Minibinder substitutions against a DUF4176 domain-containing protein

The target was a DUF4176 domain-containing protein from an unclassified Sarcina.

Target sequence: MVKWNGLLPLGSIVLLNGSDKRMQIIGQVQADAVTHKVYDYAAVPFPEGYIDENELAMFQHEDIRLINAIGHLDDGEWEALAHLKELRDDLREGRVTVEELLERRGHTNV

Starting binder sequence: SIEYPESDEDIDLDPDSPAYAINKLVKEEGLTPREFTRGHREIEELMRRYGLSAEEAGEIVRRAIRERR

Structure prediction before any mutation:
Amino acid sequence: MVKWNGLLPLGSIVLLNGSDKRMQIIGQVQADAVTHKVYDYAAVPFPEGYIDENELAMFQHEDIRLINAIGHLDDGEWEALAHLKELRDDLREGRVTVEELLERRGHTNV
Amino acid sequence: SIEYPESDEDIDLDPDSPAYAINKLVKEEGLTPREFTRGHREIEELMRRYGLSAEEAGEIVRRAIRERR
Repeated sequence: MVKWNGLLPLGSIVLLNGSDKRMQIIGQVQADAVTHKVYDYAAVPFPEGYIDENELAMFQHEDIRLINAIGHLDDGEWEALAHLKELRDDLREGRVTVEELLERRGHTNV
Repeated sequence: SIEYPESDEDIDLDPDSPAYAINKLVKEEGLTPREFTRGHREIEELMRRYGLSAEEAGEIVRRAIRERR
């Protein structure tokens, strides 16, 4: 069976474990400003789209059971995905702190 | 180039999707990122325009990629 490995590009549409609702990825490697937990993805319901920040789903790569669609990829997005994978590794290894991430990437409370 | 290590943590692609078809070509043909991006769009267009399956569109795009090389 053909599989995807690595971070999904923006605009990808997925099904999460335990749900049949399609979710569209709008962010990657995002920190929750309150808990400081880092998530691989932020997503909104598809095709409804973004309504407000309270309806953003945040989840990890491992929470995805099926990929319905891959978002648009060009040379810039491939490069961005490589950098995001590096950032995620740096966060997991402690080379970058969550406070640094919140300052760099921003979040809805800034 | 794209790396696709085999792993049980890898995520299944919908076998009826354009993404499945193009990623099959990555594994079999070794596509550059540009070839991936173009090929993915071409598969989508063939499926939408002509009602082809992802498999049928994927094989057409495989041939086009080989001819452009």

All structures, contacts and effects on binding described here were predicted by computer, and none was measured.

Mutant 1. Leu13→Trp placed a large aromatic side chain in the binder's N-terminal loop. The starting design, which was the incumbent, had no reliably modelled position on the target, so Leu13 had no known partners. The substitution was a probable impairment of binding. The mutant had no settled position either, leaving no contacts to explain the result.

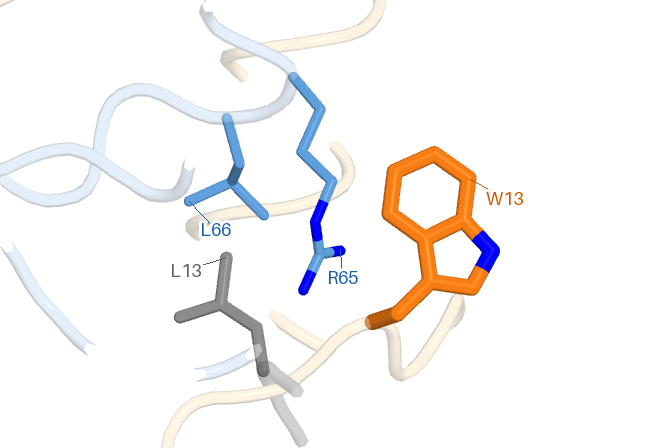
Leu13→Trp near target Arg65 and Leu66, with the old binder overlaid on the new pose, the old side chain in gray, the new one in orange and target residues in blue. Dashes in these pictures mark polar contacts in a single prediction; a bond that most other predictions lack is treated as absent in the text.

Mutant 2. Asp12→Arg reversed the charge of the neighboring loop residue, whose partners were also unknown. Following this substitution, the binder was predicted to bind more weakly. Its placement remained uncertain, so the loss could not be tied to a particular charge on the target.

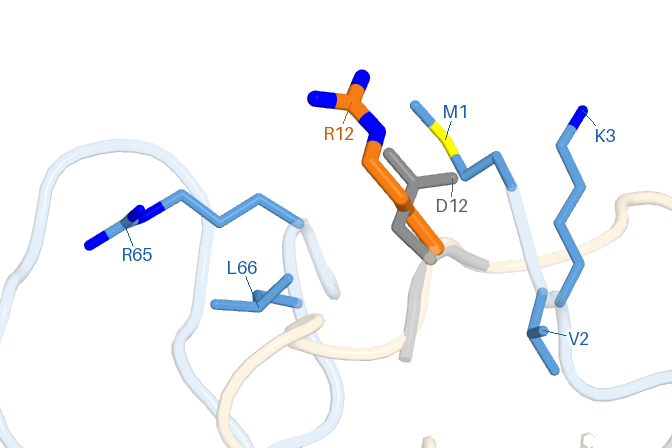
Asp12→Arg with target Met1, Val2, Lys3, Arg65 and Leu66.

Mutant 3. Tyr20→Asp in the binder's first helix was combined with Phe36→His in its second. Neither original ring had assignable contacts. The computed effect on binding, judged against the incumbent, was a reduction. No dependable complex emerged. Both substitutions made the helices more polar and may have removed useful hydrophobic surface, but their effects could not be separated.

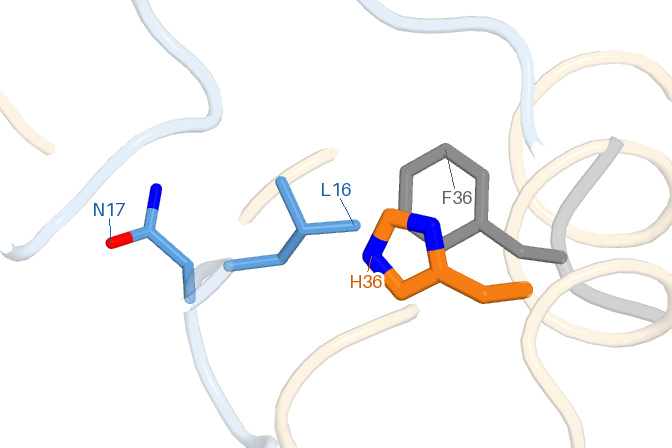
Phe36→His near target Leu16 and Asn17, with the old binder overlaid on the new pose.

Mutant 4. Ile11→Leu moved the branch point of a loop side chain, and Pro33→Phe added a ring to the second helix. What the old residues touched was unknown. Predicted affinity stood below that of the incumbent. The binder again found no clear site, and neither substitution could be singled out as the cause.

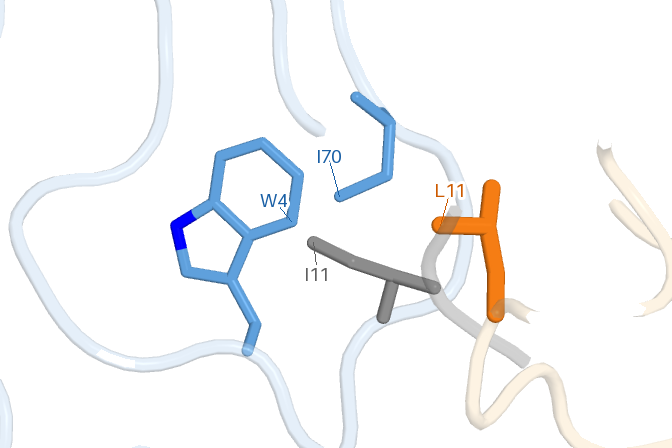
Ile11→Leu near target Trp4 and Ile70, with the old binder overlaid on the new pose.

Mutant 5. Leu13→Phe and Ser17→Asp changed two loop residues with no established partners. The binder bearing them was expected to stick to the target less well than the incumbent. Its position was unresolved. Together with mutant 1, this hinted that aromatic bulk suited position 13 poorly, although Asp17 could also have been responsible.

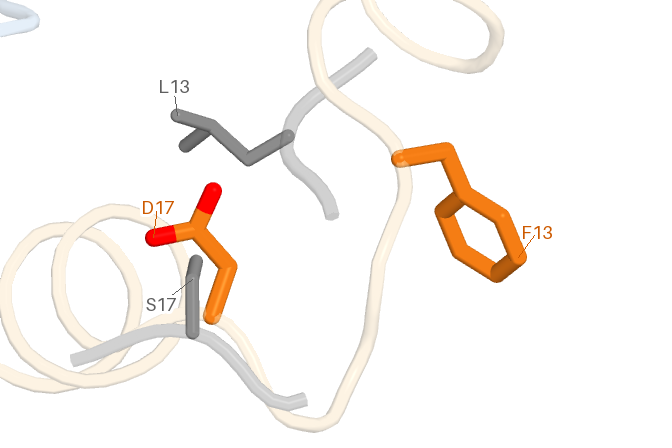
Leu13→Phe and Ser17→Asp, with the old binder overlaid on the new pose and no target residue near enough to draw.

Mutant 6. Tyr20→Phe removed the hydroxyl from a first-helix residue whose contacts were undefined. For binding, this was a probable wash. The complex remained uncertain, but the result suggested that the hydroxyl mattered little in the starting design. Tyr20 was retained.

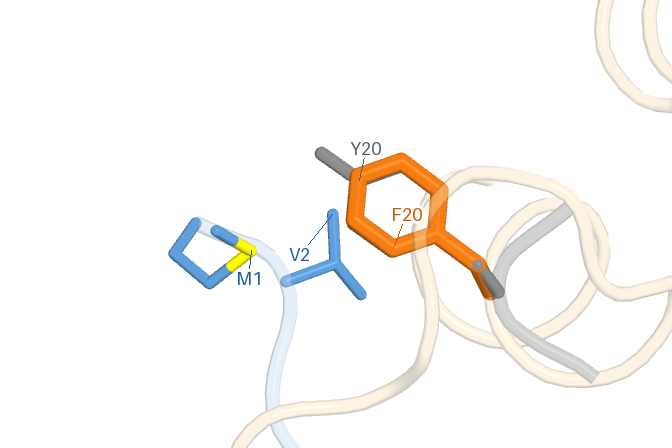
Tyr20→Phe with target Met1 and Val2.

Mutant 7. Asp10→Glu lengthened an acidic loop residue, and Ile11→Phe enlarged its neighbor. Neither old residue had identifiable partners. Following these substitutions, the binder was modelled as binding more weakly. There was no trustworthy interface to explain why. Both replacements of Ile11 had now fared worse, though each had come with another substitution.

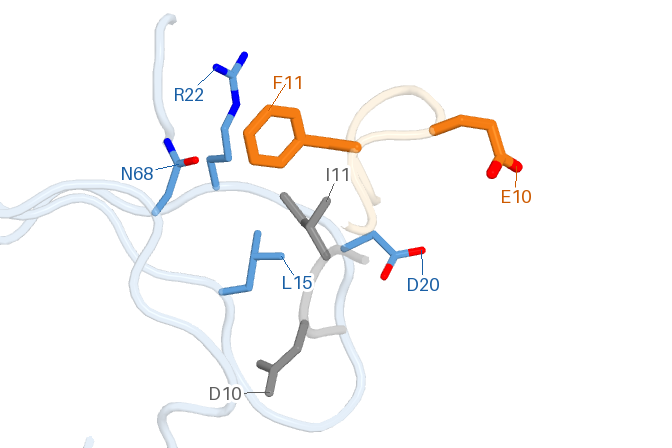
Ile11→Phe and Asp10→Glu near target Leu15, Asp20, Arg22 and Asn68, with the old binder overlaid on the new pose.

Mutant 8. Asp12→Arg was paired with Tyr20→Ala, which removed the ring from that helical position. The original contacts were again unknown. The predicted effect on binding was a reduction relative to the incumbent. The mutant had no defined placement. Arg12 had already been unfavorable alone, so the result said little about Ala20.

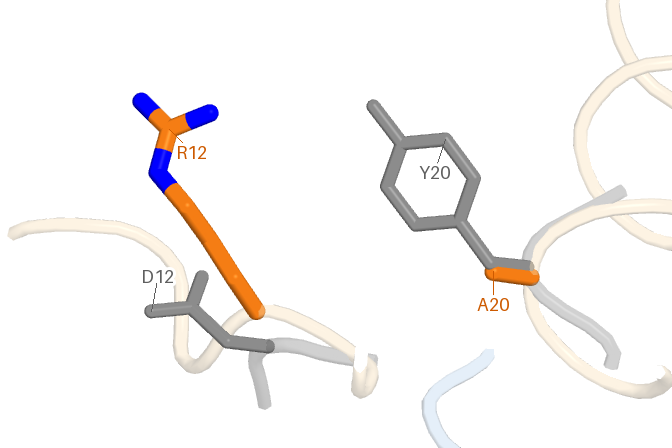
Asp12→Arg and Tyr20→Ala, with the old binder overlaid on the new pose and no target residue within drawing range.

Mutant 9. Leu13→Arg put a positive charge in the loop and was accompanied by Tyr20→Phe. No partners could be named for either old residue. Computed affinity stood below that of the incumbent. The binder's position was still unclear, but since Phe20 alone had been neutral, Arg13 was the likelier cause.

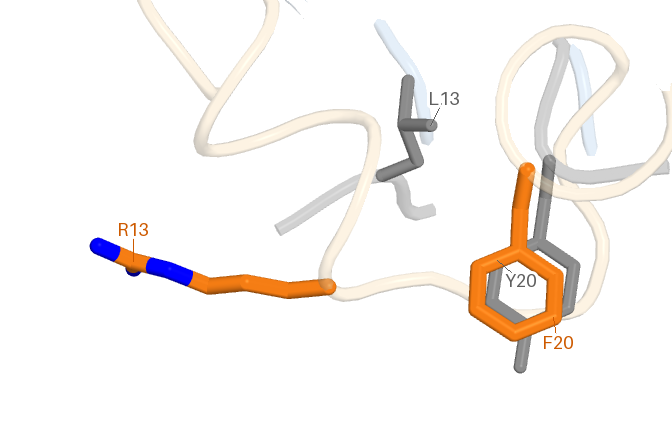
Leu13→Arg and Tyr20→Phe, with the old binder overlaid on the new pose and no target residue close enough to show.

Mutant 10. Leu13→Ile in the loop was combined with Asn23→Met in the first helix. Neither old residue had known contacts. The binder bearing this pair was predicted to stick better than the incumbent and replaced it. A well-defined complex now appeared. Ile13 lay against Val2, Lys3 and Trp4 in the target's N-terminal loop and against Ile67 on a target strand, while Met23 also met Trp4. A compact branched side chain and a flexible nonpolar one plausibly covered this exposed tryptophan together, although neither was tested alone.

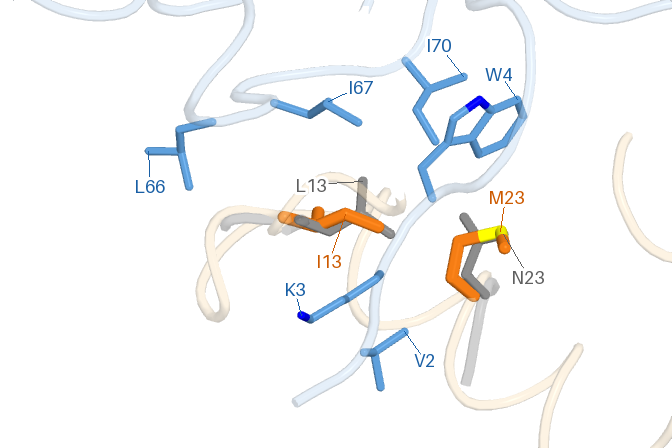
Leu13→Ile and Asn23→Met with target Val2, Lys3, Trp4, Leu66, Ile67 and Ile70.

Mutant 11. Glu9→Pro in the loop came with Pro33→Lys in the second helix. The backbone of Glu9 had hydrogen-bonded to target His61, and Pro33 had rested on target Trp78. The pair was a probable improvement in binding, and both substitutions were carried forward. Pro9 kept the hydrogen bond and added packing against the target's helical His61 and Glu62, while Lys33 maintained contact with Trp78. Elsewhere, binder Tyr20 lost a hydrogen bond to the backbone of target Val2, and binder Arg34 lost a salt bridge to target Asp75. Proline may have stiffened the loop and removed a negative charge near target Glu62, but Lys33 could equally have contributed.

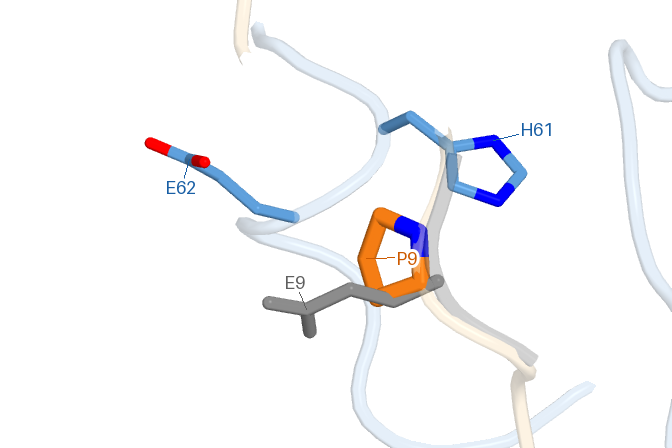
Glu9→Pro with target His61 and Glu62.

Mutant 12. Ile2→Tyr changed a residue near the binder's N-terminus that had no persistent contact with the target. Following the substitution, the binder was expected to bind about as strongly as before. Tyr2 found no lasting partner either, which probably explained the neutral result. Binder Asp14 gained contact with target Leu66 without evident benefit, and the incumbent was kept.

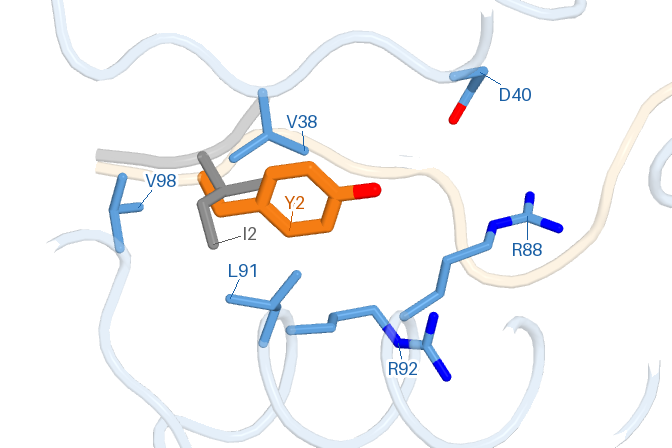
Ile2→Tyr with target Val38, Asp40, Arg88, Leu91, Arg92 and Val98.

Mutant 13. Tyr4→Gln and Asp8→His altered two residues in the N-terminal loop. Tyr4 had lain against target Arg92. Asp8 had formed a salt bridge with target Arg88, touched target Gly6 and His61, and hydrogen-bonded through its backbone to target Asn5. The modelled effect on binding, judged against the incumbent, was a reduction. Neither new residue held a steady contact, and binder Pro9 no longer packed against target His61. Removing both an aromatic ring and a carboxylate probably loosened the loop from the arginines of this target helix, though each substitution's share was unknown.

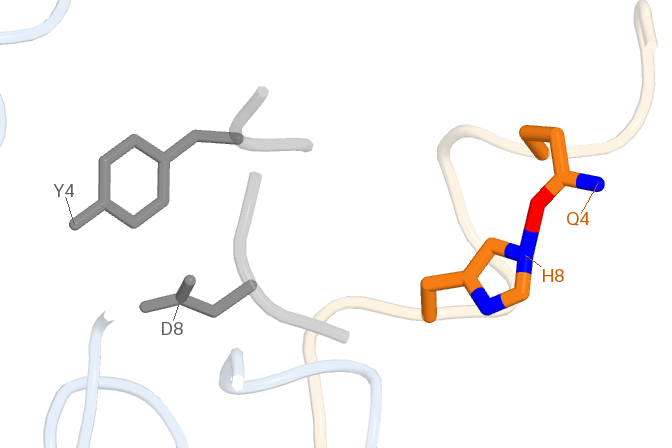
Asp8→His and Tyr4→Gln, with the old binder overlaid on the new pose and no target residue near enough to draw.

Mutant 14. Glu6→Lys reversed the charge of a loop residue that had no consistent target partner. Predicted affinity stood above that of the incumbent, and Lys6 was adopted. It lay alongside target Arg92. Binder Tyr4 also gained hydrogen bonds to target Asp40 and Arg88 and packing against target Leu91, while binder Asp8 stopped touching target Gly6 and His61. Lysine offered no charge attraction to arginine, so the gain may have come from contact along its hydrocarbon stem and better seating of Tyr4. The acidic target Glu93 nearby might also have preferred lysine, although no salt bridge was seen.

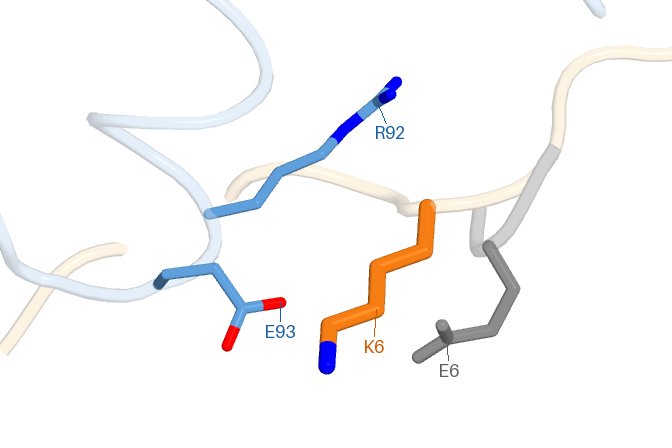
Glu6→Lys with target Arg92 and Glu93.

Mutant 15. Ile13→Val shortened the side chain that had touched target Val2, Lys3, Trp4 and Ile67. Met23→Glu added a charge to the helical residue that had rested on target Trp4. The binder bearing both was predicted to stick about as well as the incumbent, which stayed in place. Val13 packed against only Lys3 and Trp4 but formed a backbone-to-backbone hydrogen bond with target Val2. Glu23 lay against target Val2 and Trp4, and binder Lys27 gained a hydrogen bond to the backbone of target Lys3. The new bonds may have offset the lost packing. Position 23 seemed to tolerate a charge, perhaps because glutamate's methylenes could still cover the tryptophan.

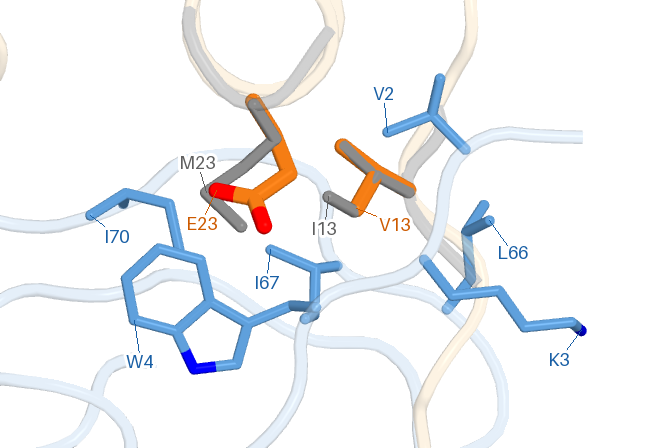
Ile13→Val and Met23→Glu with target Val2, Lys3, Trp4, Leu66, Ile67 and Ile70.

Mutant 16. Asp14→Asn neutralized a loop residue whose backbone had hydrogen-bonded to that of target Ile67. The substitution was a probable wash for binding and was not carried forward. Asn14 preserved that bond, touched target Leu66 and added a hydrogen bond to target Asn68. The backbone pairing with this strand, available to either residue, probably mattered more than the side chain.

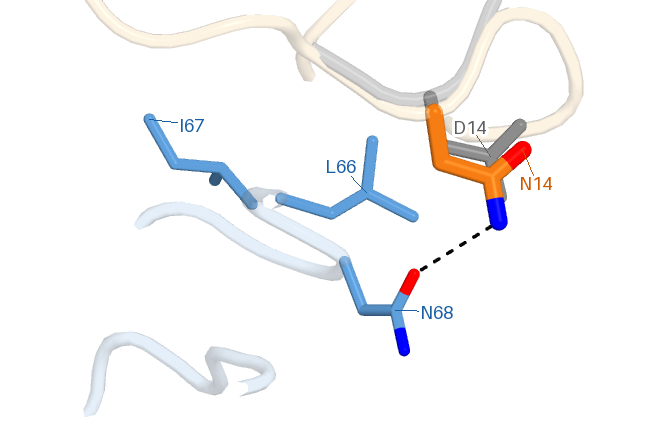
Asp14→Asn with target Leu66, Ile67 and Asn68.

Mutant 17. Lys24→Val in the first helix was combined with Thr37→Ile in the second. Lys24 had touched target Val2. Thr37 had packed against target Leu73 and hydrogen-bonded to its backbone and to target Trp78. Following these substitutions, the binder was computed to bind more strongly, and it became the incumbent. Ile37 gave up both hydrogen bonds but packed against target Leu73, Asp74 and Trp78. Val24 stayed on target Val2, where binder Met23 and Lys27 joined it. Binder Ile2, Ile11 and Ile13 lost contacts with target Val98, Leu66 and Ile67, respectively, and binder Asp8 moved close to the like-charged target Asp40. Better nonpolar coverage of the two hydrophobic patches presumably outweighed these costs, though the credit could not be divided between the substitutions.

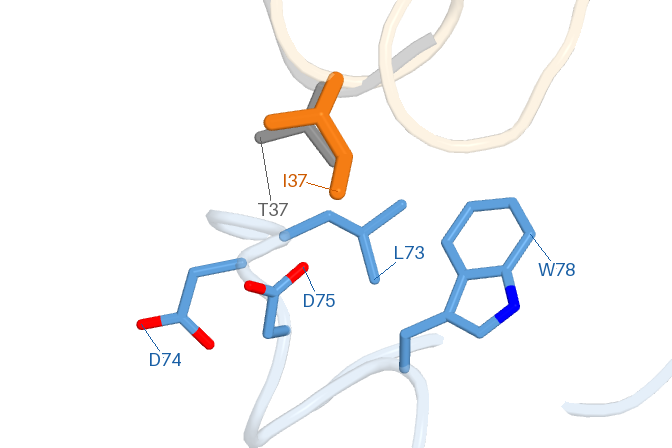
Thr37→Ile with target Leu73, Asp74, Asp75 and Trp78.

The best design overall was mutant 17, which carried Glu6→Lys, Glu9→Pro, Leu13→Ile, Asn23→Met, Lys24→Val, Pro33→Lys and Thr37→Ile. Its predicted binding was far better than that of the starting design, and its interface was modelled with confidence.

Final binder sequence: SIEYPKSDPDIDIDPDSPAYAIMVLVKEEGLTKREFIRGHREIEELMRRYGLSAEEAGEIVRRAIRERR

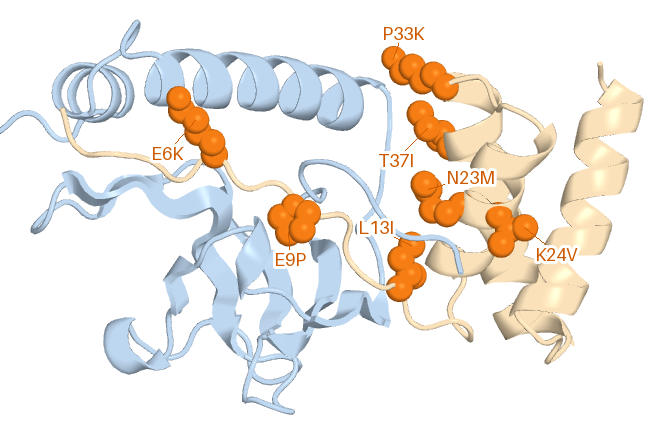
The final complex, with the target in pale blue, the binder in pale orange and the side chains that differ from the start as orange spheres.

Overall, the predictions favored a binder that laid an extended loop along the target and covered its exposed hydrophobic residues with two helices. Around target Val2 and Trp4, they favored a small branched side chain at binder position 13, a long one at 23 and nonpolar contact from Tyr20 and Val24. Over target Ile70, Leu73 and Trp78, the preferred design used hydrophobic Phe36 and Ile37, with Lys33 forming a salt bridge to target Asp75 in the final model.

In the binder's loop, the predictions favored aromatic Tyr4, acidic Asp8 and Lys6 beside target Arg88 and Arg92, with Pro9 against target His61 and Glu62. Binder Ile11 packed against target His61, Ile64 and Ile67, and binder Asp12 formed a salt bridge with target Lys3. Backbone hydrogen bonds tied binder residue 11 to target Trp4 and residues 12 and 14 to target Ile67. Many of these preferences rested on paired substitutions or on modelled contacts alone.

The predictions argued against arginine at binder position 12, tryptophan at 13 and the joint replacement of Tyr4 and Asp8. Less directly, they disfavored phenylalanine or arginine at 13, replacing Ile11, and making positions 20 and 36 polar together. The substitutions tried at positions 2 and 14 offered no predicted gain.